Designing a nanobody against an Araneus ventricosus protein

The binder covers a patch of strands and loops where aromatic side chains, a leucine and a proline lie among glutamates and exposed backbone. This surface belongs to an endonuclease/exonuclease/phosphatase domain-containing protein from Araneus ventricosus. All structures and binding outcomes here are computed, and only experiments could confirm them.

Target sequence: MLKIVFWNANGIKTKINEFRLFVNKYCPDAILLQETHLRPDRKIFLANYNSYYSYRANQHPQHPSGGTAILIRNNIPHNHIIPPNLRYVEACVVAINFKNQDPITLTSIYVPPTSDTSIFTFDIEVLLQISPNQILCGDYNAHHTSWGCNYDCPRGNSIKAFALQAGLEILAPSTPTKFGTNSANTTDFAIVKKFLYPYETHSISELSSNHNPIKLNFFLQYSIPKYPGKLKTNWKKFKDTLKNSEFINPHFVNTFQDLLF

Starting nanobody (VHH): EVQLVESGGGLVQAGGSLRLSCAASGFTFSSSNMGWYRQAPGKQRVVVASILSGGITFYPDSVKGRFTISRDNAKNTVYLQMNSLKPEDTAVYYCAKLYGRNISNPDHWGQGTQVTVSS

This is the structural model for those sequences.
Amino acid sequence: MLKIVFWNANGIKTKINEFRLFVNKYCPDAILLQETHLRPDRKIFLANYNSYYSYRANQHPQHPSGGTAILIRNNIPHNHIIPPNLRYVEACVVAINFKNQDPITLTSIYVPPTSDTSIFTFDIEVLLQISPNQILCGDYNAHHTSWGCNYDCPRGNSIKAFALQAGLEILAPSTPTKFGTNSANTTDFAIVKKFLYPYETHSISELSSNHNPIKLNFFLQYSIPKYPGKLKTNWKKFKDTLKNSEFINPHFVNTFQDLLF
Amino acid sequence: EVQLVESGGGLVQAGGSLRLSCAASGFTFSSSNMGWYRQAPGKQRVVVASILSGGITFYPDSVKGRFTISRDNAKNTVYLQMNSLKPEDTAVYYCAKLYGRNISNPDHWGQGTQVTVSS
């Protein structure tokens, strides 16, 4: 079973202790965070997890803001992927390389509420080209009645139409994920491409944020290598996706290093 | 009206086999995803097998290799073949119609059939 938790933390620094207790309780394979509000080079230390970050550029010196992260179990074969320059969304991307399977791309995604109501799907389309199997979990800041909101908003209509046109599936919990003074809505969900396993998903009323953490479990059998071998990723497909850009930073992309030594 | 009727439950000795059937009506069976669940006394109802309309199956580790889910679209029937039964498999077994691929909240449940595995 692949166990995913995703959460708009609305700042993680002051919540680290409760976050560690939550992780120990639920034992997820991967944790996808939005709005970490971490300054560049600040990290979350969590036993048995590797962590990867996408920090917001041009943060205010006194008010750290934005950013996404993925924490993933050390024993799951994976590599960090730096996506092309995204203009409208924030994302952190990891490819999981299970034995004898195509890569599974996990994306922690945040769509700012100030983003354009339709053109942000261009960034999602770029992300979807990284691998054949895609799981994009995060805060879309989008309302639509088809995933349990009380109304449709323009961004919600754009996601609904885009998902239909691109043959994508929206996996949303059956209870609200975001809470305001007099509101409860579902704005945190997953979009999947060609990942047709049975699943369960729940909004969990835990942790200190105006967003609940979301559990998403896919019911698949996978094998973890006895020794971490060479990570197999579709580098050709990834490189082909990024042909027209020089934004890849080689210092942030995992290499074919033999992790045995 | 959606109806799911389980049959084939009963008493069986440990190491034995049992085949459950679920007759479905009131919906387009061939395009629907189905599951088998069980509930032991004092415990929550849990999935033991699922089958998608395209034939993809899932089993939790506790029954994998012992239980087999199958479907017959011509008969509107889903089956659960249970082999190498253990006393811990004793439960009420339920047929369910899934909402899409989500196994945590099925649309409809059958009445259930008792399976008792004696040592």

Numbering is sequential along each chain, with no antibody scheme. Every mutation is in the binder, and residues numbered 169 or higher belong to the target. The nanobody initially engages through two loops, CDR2 and CDR3. Each round modifies the baseline, meaning the best design so far.

Q: In round 1, neither Gly54 in CDR2 nor Asn105 in CDR3 steadily touches the target. Do Gly54→Asn and Asn105→Arg make the binder stick better?

A: Yes, predicted binding improves, and both enter the baseline. Asn54 grazes target Leu196, and Arg105 rests against Ser174. Binder Ile56 gains contact with Pro198, while Ser104 loses its packing against Glu200. Broader coverage may help, but neither mutation can be credited alone.

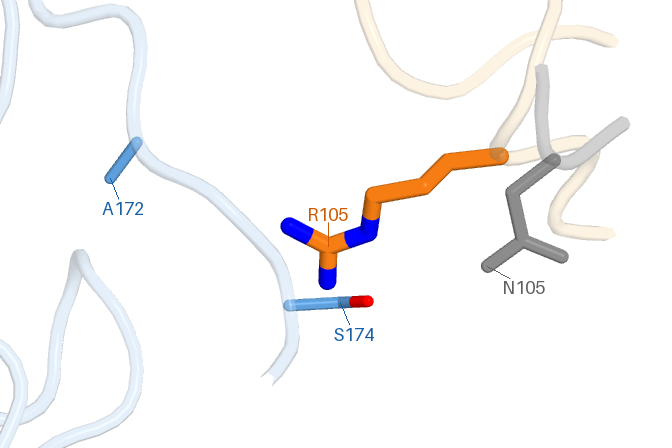
Asn105→Arg near target Ala172 and Ser174, with the old side chain gray, the new one orange and target residues blue. Here and below, any dashes link polar atoms that lie close in one sampled model; the text follows the consensus of the predictions, so the two can differ.

Q: In round 2, Ser50 in CDR2 only brushes target Pro198. Is Ser50→Arg good or bad for binding?

A: Bad, by prediction, so serine stays. Arg50 forms a salt bridge with target Glu200, but the binder shifts, pulling Ile56 off Tyr197 and Pro198, and Arg105 off Ser174. The long side chain probably fits only at the expense of other packing.

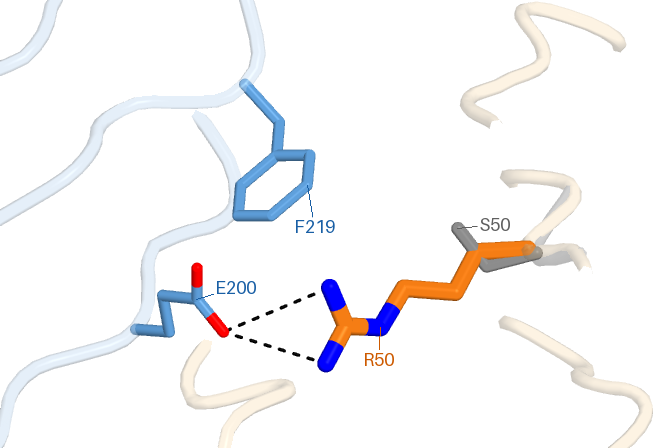
Ser50→Arg near target Glu200 and Phe219, with the old binder laid onto the new pose.

Q: In round 3, CDR2 holds Ile56 against target Tyr197 and Pro198, and Phe58 against Phe219. Is Ile56→Leu with Phe58→Tyr better, worse or a tie?

A: A predicted tie, leaving the baseline unchanged. Leu56 keeps Tyr197 but loses Pro198, and Tyr58 still meets Phe219. Preserving an aliphatic side chain and an aromatic ring seems sufficient here.

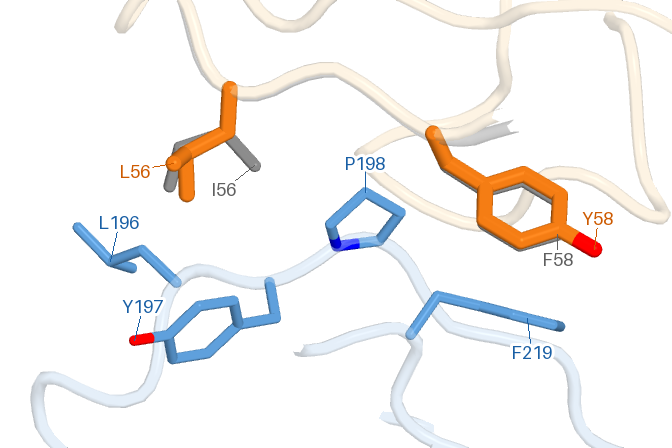
Ile56→Leu and Phe58→Tyr beside target Tyr197, Pro198 and Phe219.

Q: In round 4, Leu52 in CDR2 lies against target Tyr197 and Pro198, while Ser104 in CDR3 skims Tyr199, Glu200 and His202. Do Leu52→Trp and Ser104→Leu strengthen binding?

A: No, predicted binding is far worse, and both are dropped. The variant cannot be placed reliably on the target. Both side chains grow, so crowding at either site is plausible.

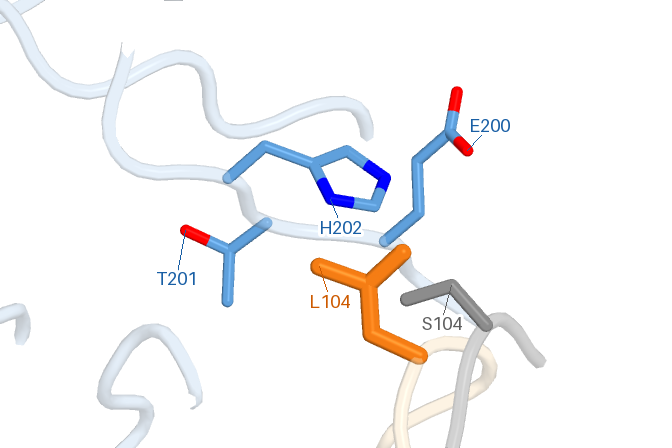
Ser104→Leu near target Glu200, Thr201 and His202, with the variant laid onto the earlier design's pose.

Q: In round 5, Phe58 touches target Phe219. Arg101 in CDR3 forms a salt bridge with Glu169, hydrogen-bonds to the backbone of Phe195 and Tyr197, and lies against Leu196, Tyr197 and Tyr199. Its own backbone pairs with that of Tyr199. Good or bad for binding: Phe58→Ile with Arg101→Lys?

A: Very bad in the prediction, so the baseline stands. No dependable binding arrangement emerges. Lysine keeps the charge but lacks arginine's broad hydrogen-bonding group, though losing the ring at 58 could also be responsible.

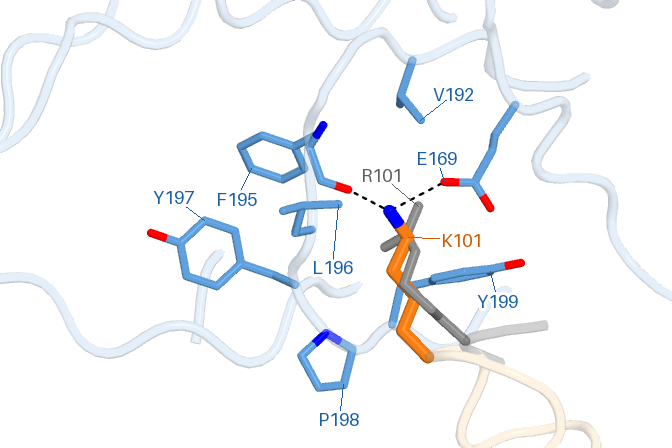
Arg101→Lys among target Glu169, Phe195, Leu196, Tyr197 and Tyr199.

Q: In round 6, Arg101 again starts out linking target Glu169 with the nearby loop backbone. Is Arg101→His alone better, worse or a tie?

A: Worse, as computed, and arginine stays. His101 retains packing with Leu196 and Tyr199 and the backbone pairing. However, a hydrogen bond to Glu169 replaces the salt bridge, and the bonds to Phe195 and Tyr197 disappear. Shorter and mostly neutral, histidine probably lacks the reach and charge this site favors.

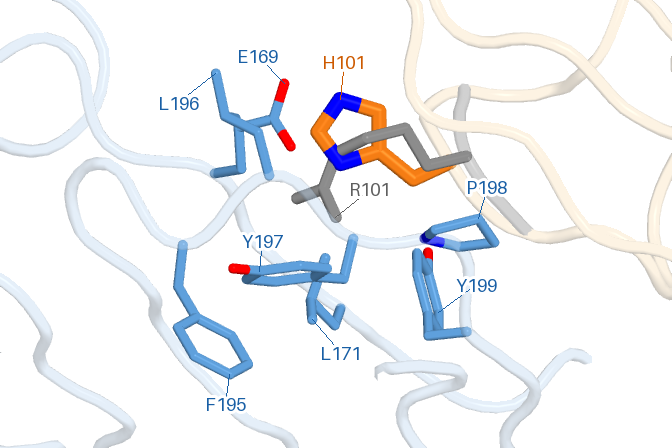
Arg101→His among target Glu169, Phe195, Leu196, Tyr197 and Tyr199.

Q: In round 7, Ser50 lightly touches target Pro198, and Gly100 in CDR3 has no consistent partner. Do Ser50→Thr and Gly100→Arg tighten the binder's hold?

A: Yes, modelled binding improves, and both are carried forward. Thr50 still only grazes Pro198. Arg100 lies against target Glu169, forms a salt bridge with it and hydrogen-bonds to the Ile170 backbone, while Arg105 leaves Ser174. The added charge pairing is a likely explanation, although the mutations are not tested separately.

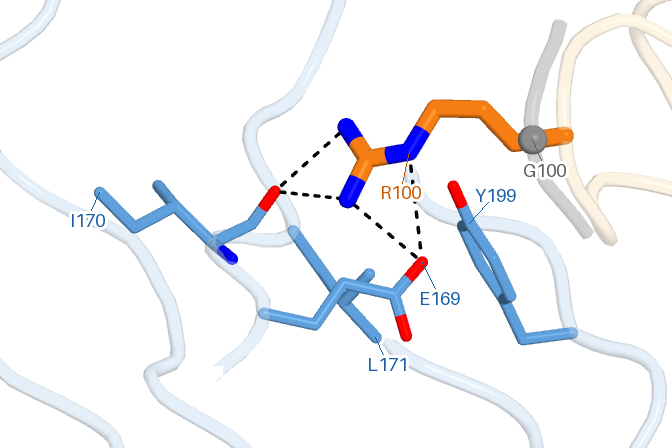
Gly100→Arg beside target Glu169, Ile170, Leu171 and Tyr199.

Q: In round 8, Arg101 engages target Glu169, Leu196, Tyr197 and Tyr199, and Ser104 now hydrogen-bonds to Glu200. Is Arg101→Leu with Ser104→His good or bad?

A: Bad, with a large predicted loss, and neither is kept. The binder's placement becomes uncertain. Leucine cannot supply arginine's salt bridge or side-chain hydrogen bonds, and histidine may fit poorly where serine sits.

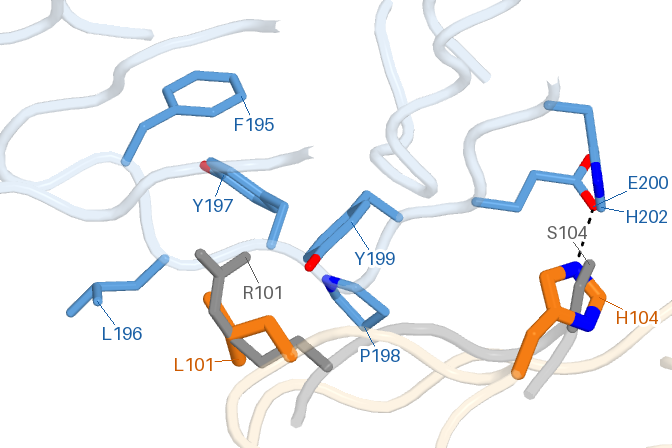
Arg101→Leu and Ser104→His near target Tyr197, Tyr199, Glu200 and His202.

Q: In round 9, Leu52 rests on target Pro198, and Arg101 has the same partners as before. Better, worse or a tie: Leu52→Val with Arg101→Tyr?

A: Far worse by prediction, so the baseline holds. There is no trustworthy complex to inspect. Losing the positive charge at 101 is a reasonable suspect, but shortening residue 52 may contribute.

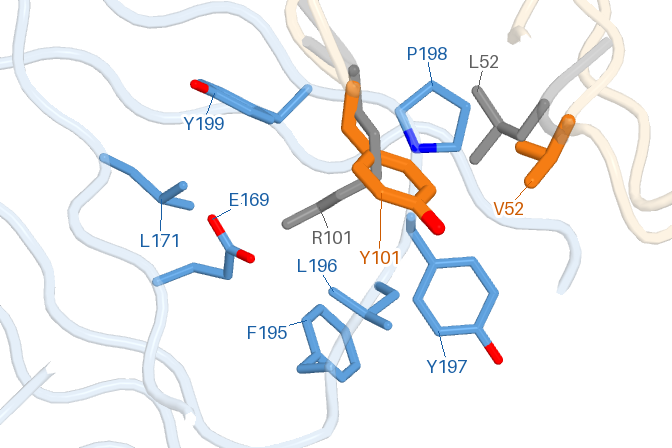
Arg101→Tyr and Leu52→Val near target Glu169, Tyr197, Pro198 and Tyr199.

Q: In round 10, Asn102 in CDR3 sits against target Tyr199. Does Asn102→Leu improve binding?

A: No, computed binding is much worse, and asparagine remains. This mutation alone leaves the binder without a reliable placement, which the old contact does not explain. Asparagine may support the loop shape that lets its neighbors pair with the Tyr199 backbone.

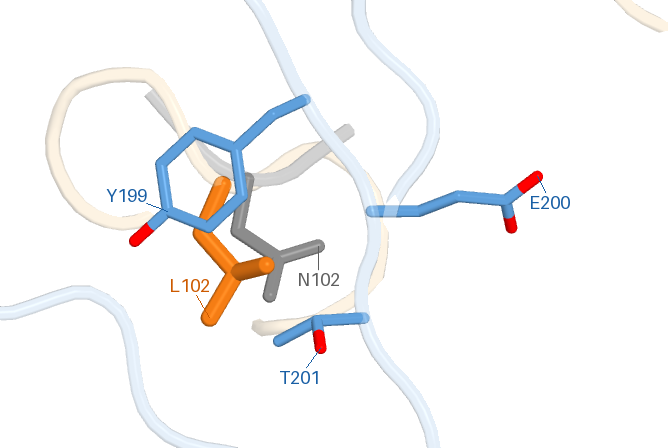
Asn102→Leu beside target Tyr199, Glu200 and Thr201.

Q: In round 11, Asn54 just reaches target Leu196. Is Asn54→Tyr good or bad for binding?

A: Bad, as modelled, so Asn54 stays. Tyr54 makes fuller contact with Leu196, so the contacts do not account for the decline. More packing need not mean a better design.

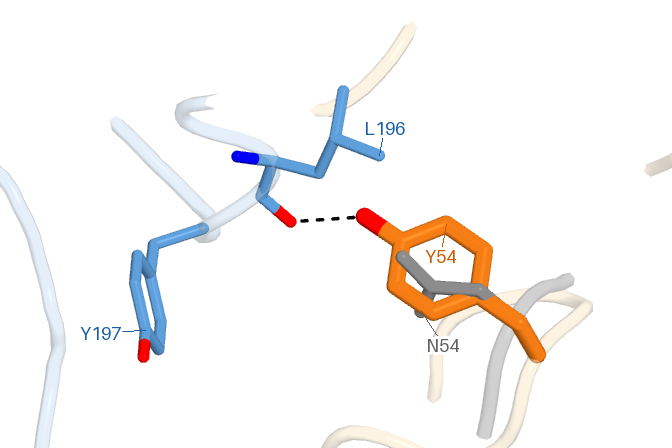
Asn54→Tyr beside target Leu196 and Tyr197.

Q: In round 12, Thr50 makes glancing contact with target Pro198. Is Thr50→Val better, worse or a tie?

A: Better in the prediction, and valine joins the baseline. Val50 settles against Pro198, and binder framework residue Lys64 gains a hydrogen bond to Gln221. Exchanging a hydroxyl for a methyl probably suits the nonpolar proline ring while adding little bulk.

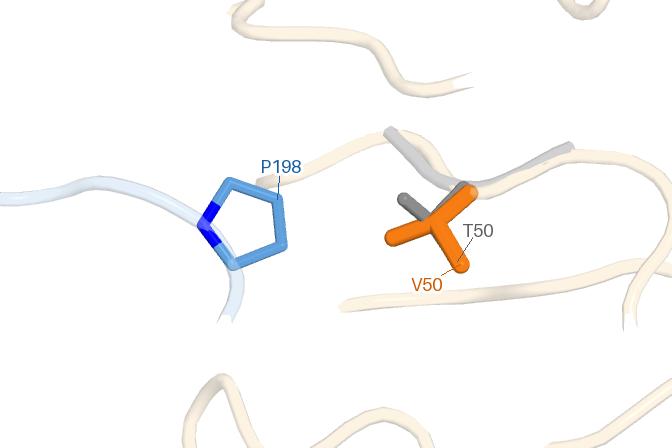
Thr50→Val beside target Pro198.

Q: In round 13, Arg100 holds target Glu169 and the Ile170 backbone, while Ile103 in CDR3 touches Phe219 and pairs its backbone with Tyr199. Do Arg100→Trp and Ile103→Val make the binder stick better?

A: No, predicted binding falls sharply, and both are discarded. Trp100 finds no stable partner, whereas Val103 keeps the old contacts and adds Glu200. Binder Val47 and Phe58 gain packing, but Leu52 loses Pro198, Ile56 loses Tyr197, and Ser104 trades its Glu200 hydrogen bond for simple contact. Losing arginine's polar bonds is the likelier cause, though it is not isolated.

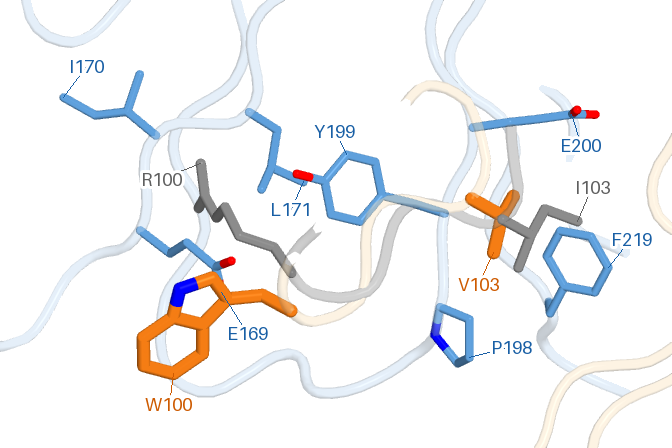
Ile103→Val and Arg100→Trp near target Glu169, Ile170, Tyr199, Glu200 and Phe219.

Q: In round 14, Asn54 brushes target Leu196, and Arg105 is back against Ser174. Good or bad: Asn54→Val with Arg105→Tyr?

A: Bad, by a wide predicted margin, and neither is retained. Val54 has no lasting contact, and Lys64 loses Gln221. Yet Tyr105 touches and hydrogen-bonds to Ser174, and Ser104 gains a hydrogen bond to His202. These mixed changes leave the size of the loss unexplained.

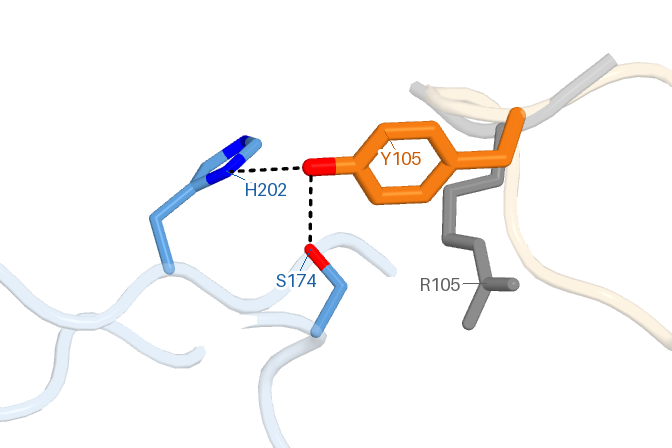
Arg105→Tyr beside target Ser174 and His202.

The best design overall comes from round 12 and is predicted to bind far better than the start. It differs by Ser50→Val, Gly54→Asn, Gly100→Arg and Asn105→Arg, and its interface is modelled with confidence.

Final sequence: EVQLVESGGGLVQAGGSLRLSCAASGFTFSSSNMGWYRQAPGKQRVVVAVILSNGITFYPDSVKGRFTISRDNAKNTVYLQMNSLKPEDTAVYYCAKLYRRNISRPDHWGQGTQVTVSS

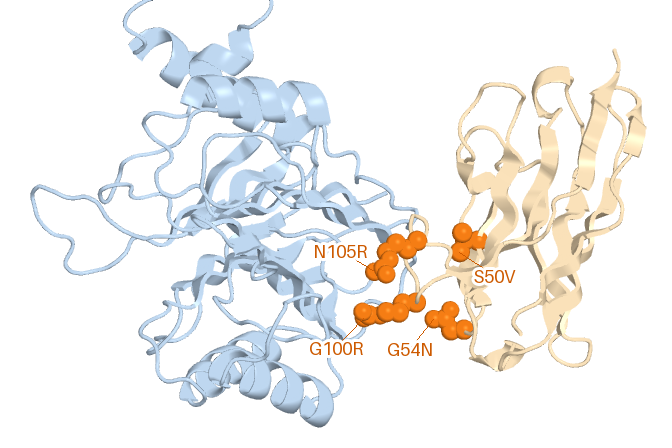
The whole final complex, with the target pale blue, the binder pale orange and side chains that differ from the start as orange spheres.

The predictions favor a CDR3 that presents arginines at 100 and 101 to target Glu169 and nearby backbone, with the most direct evidence for Arg101. They favor keeping Asn102 between Arg101 and Ile103, whose backbones pair with target Tyr199. Small, polar Ser104 meets Glu200 and Arg105 meets Ser174, though neither is tested alone.

Against target Tyr197, Pro198 and Phe219, they favor nonpolar side chains: compact valine at 50, aliphatic residues at 52, 56 and 103, and an aromatic ring at 58. Asn54 and Lys64 supply polar groups alongside. They disfavor replacing either Arg100 or Arg101, or introducing arginine at 50, tyrosine at 54 or leucine at 102.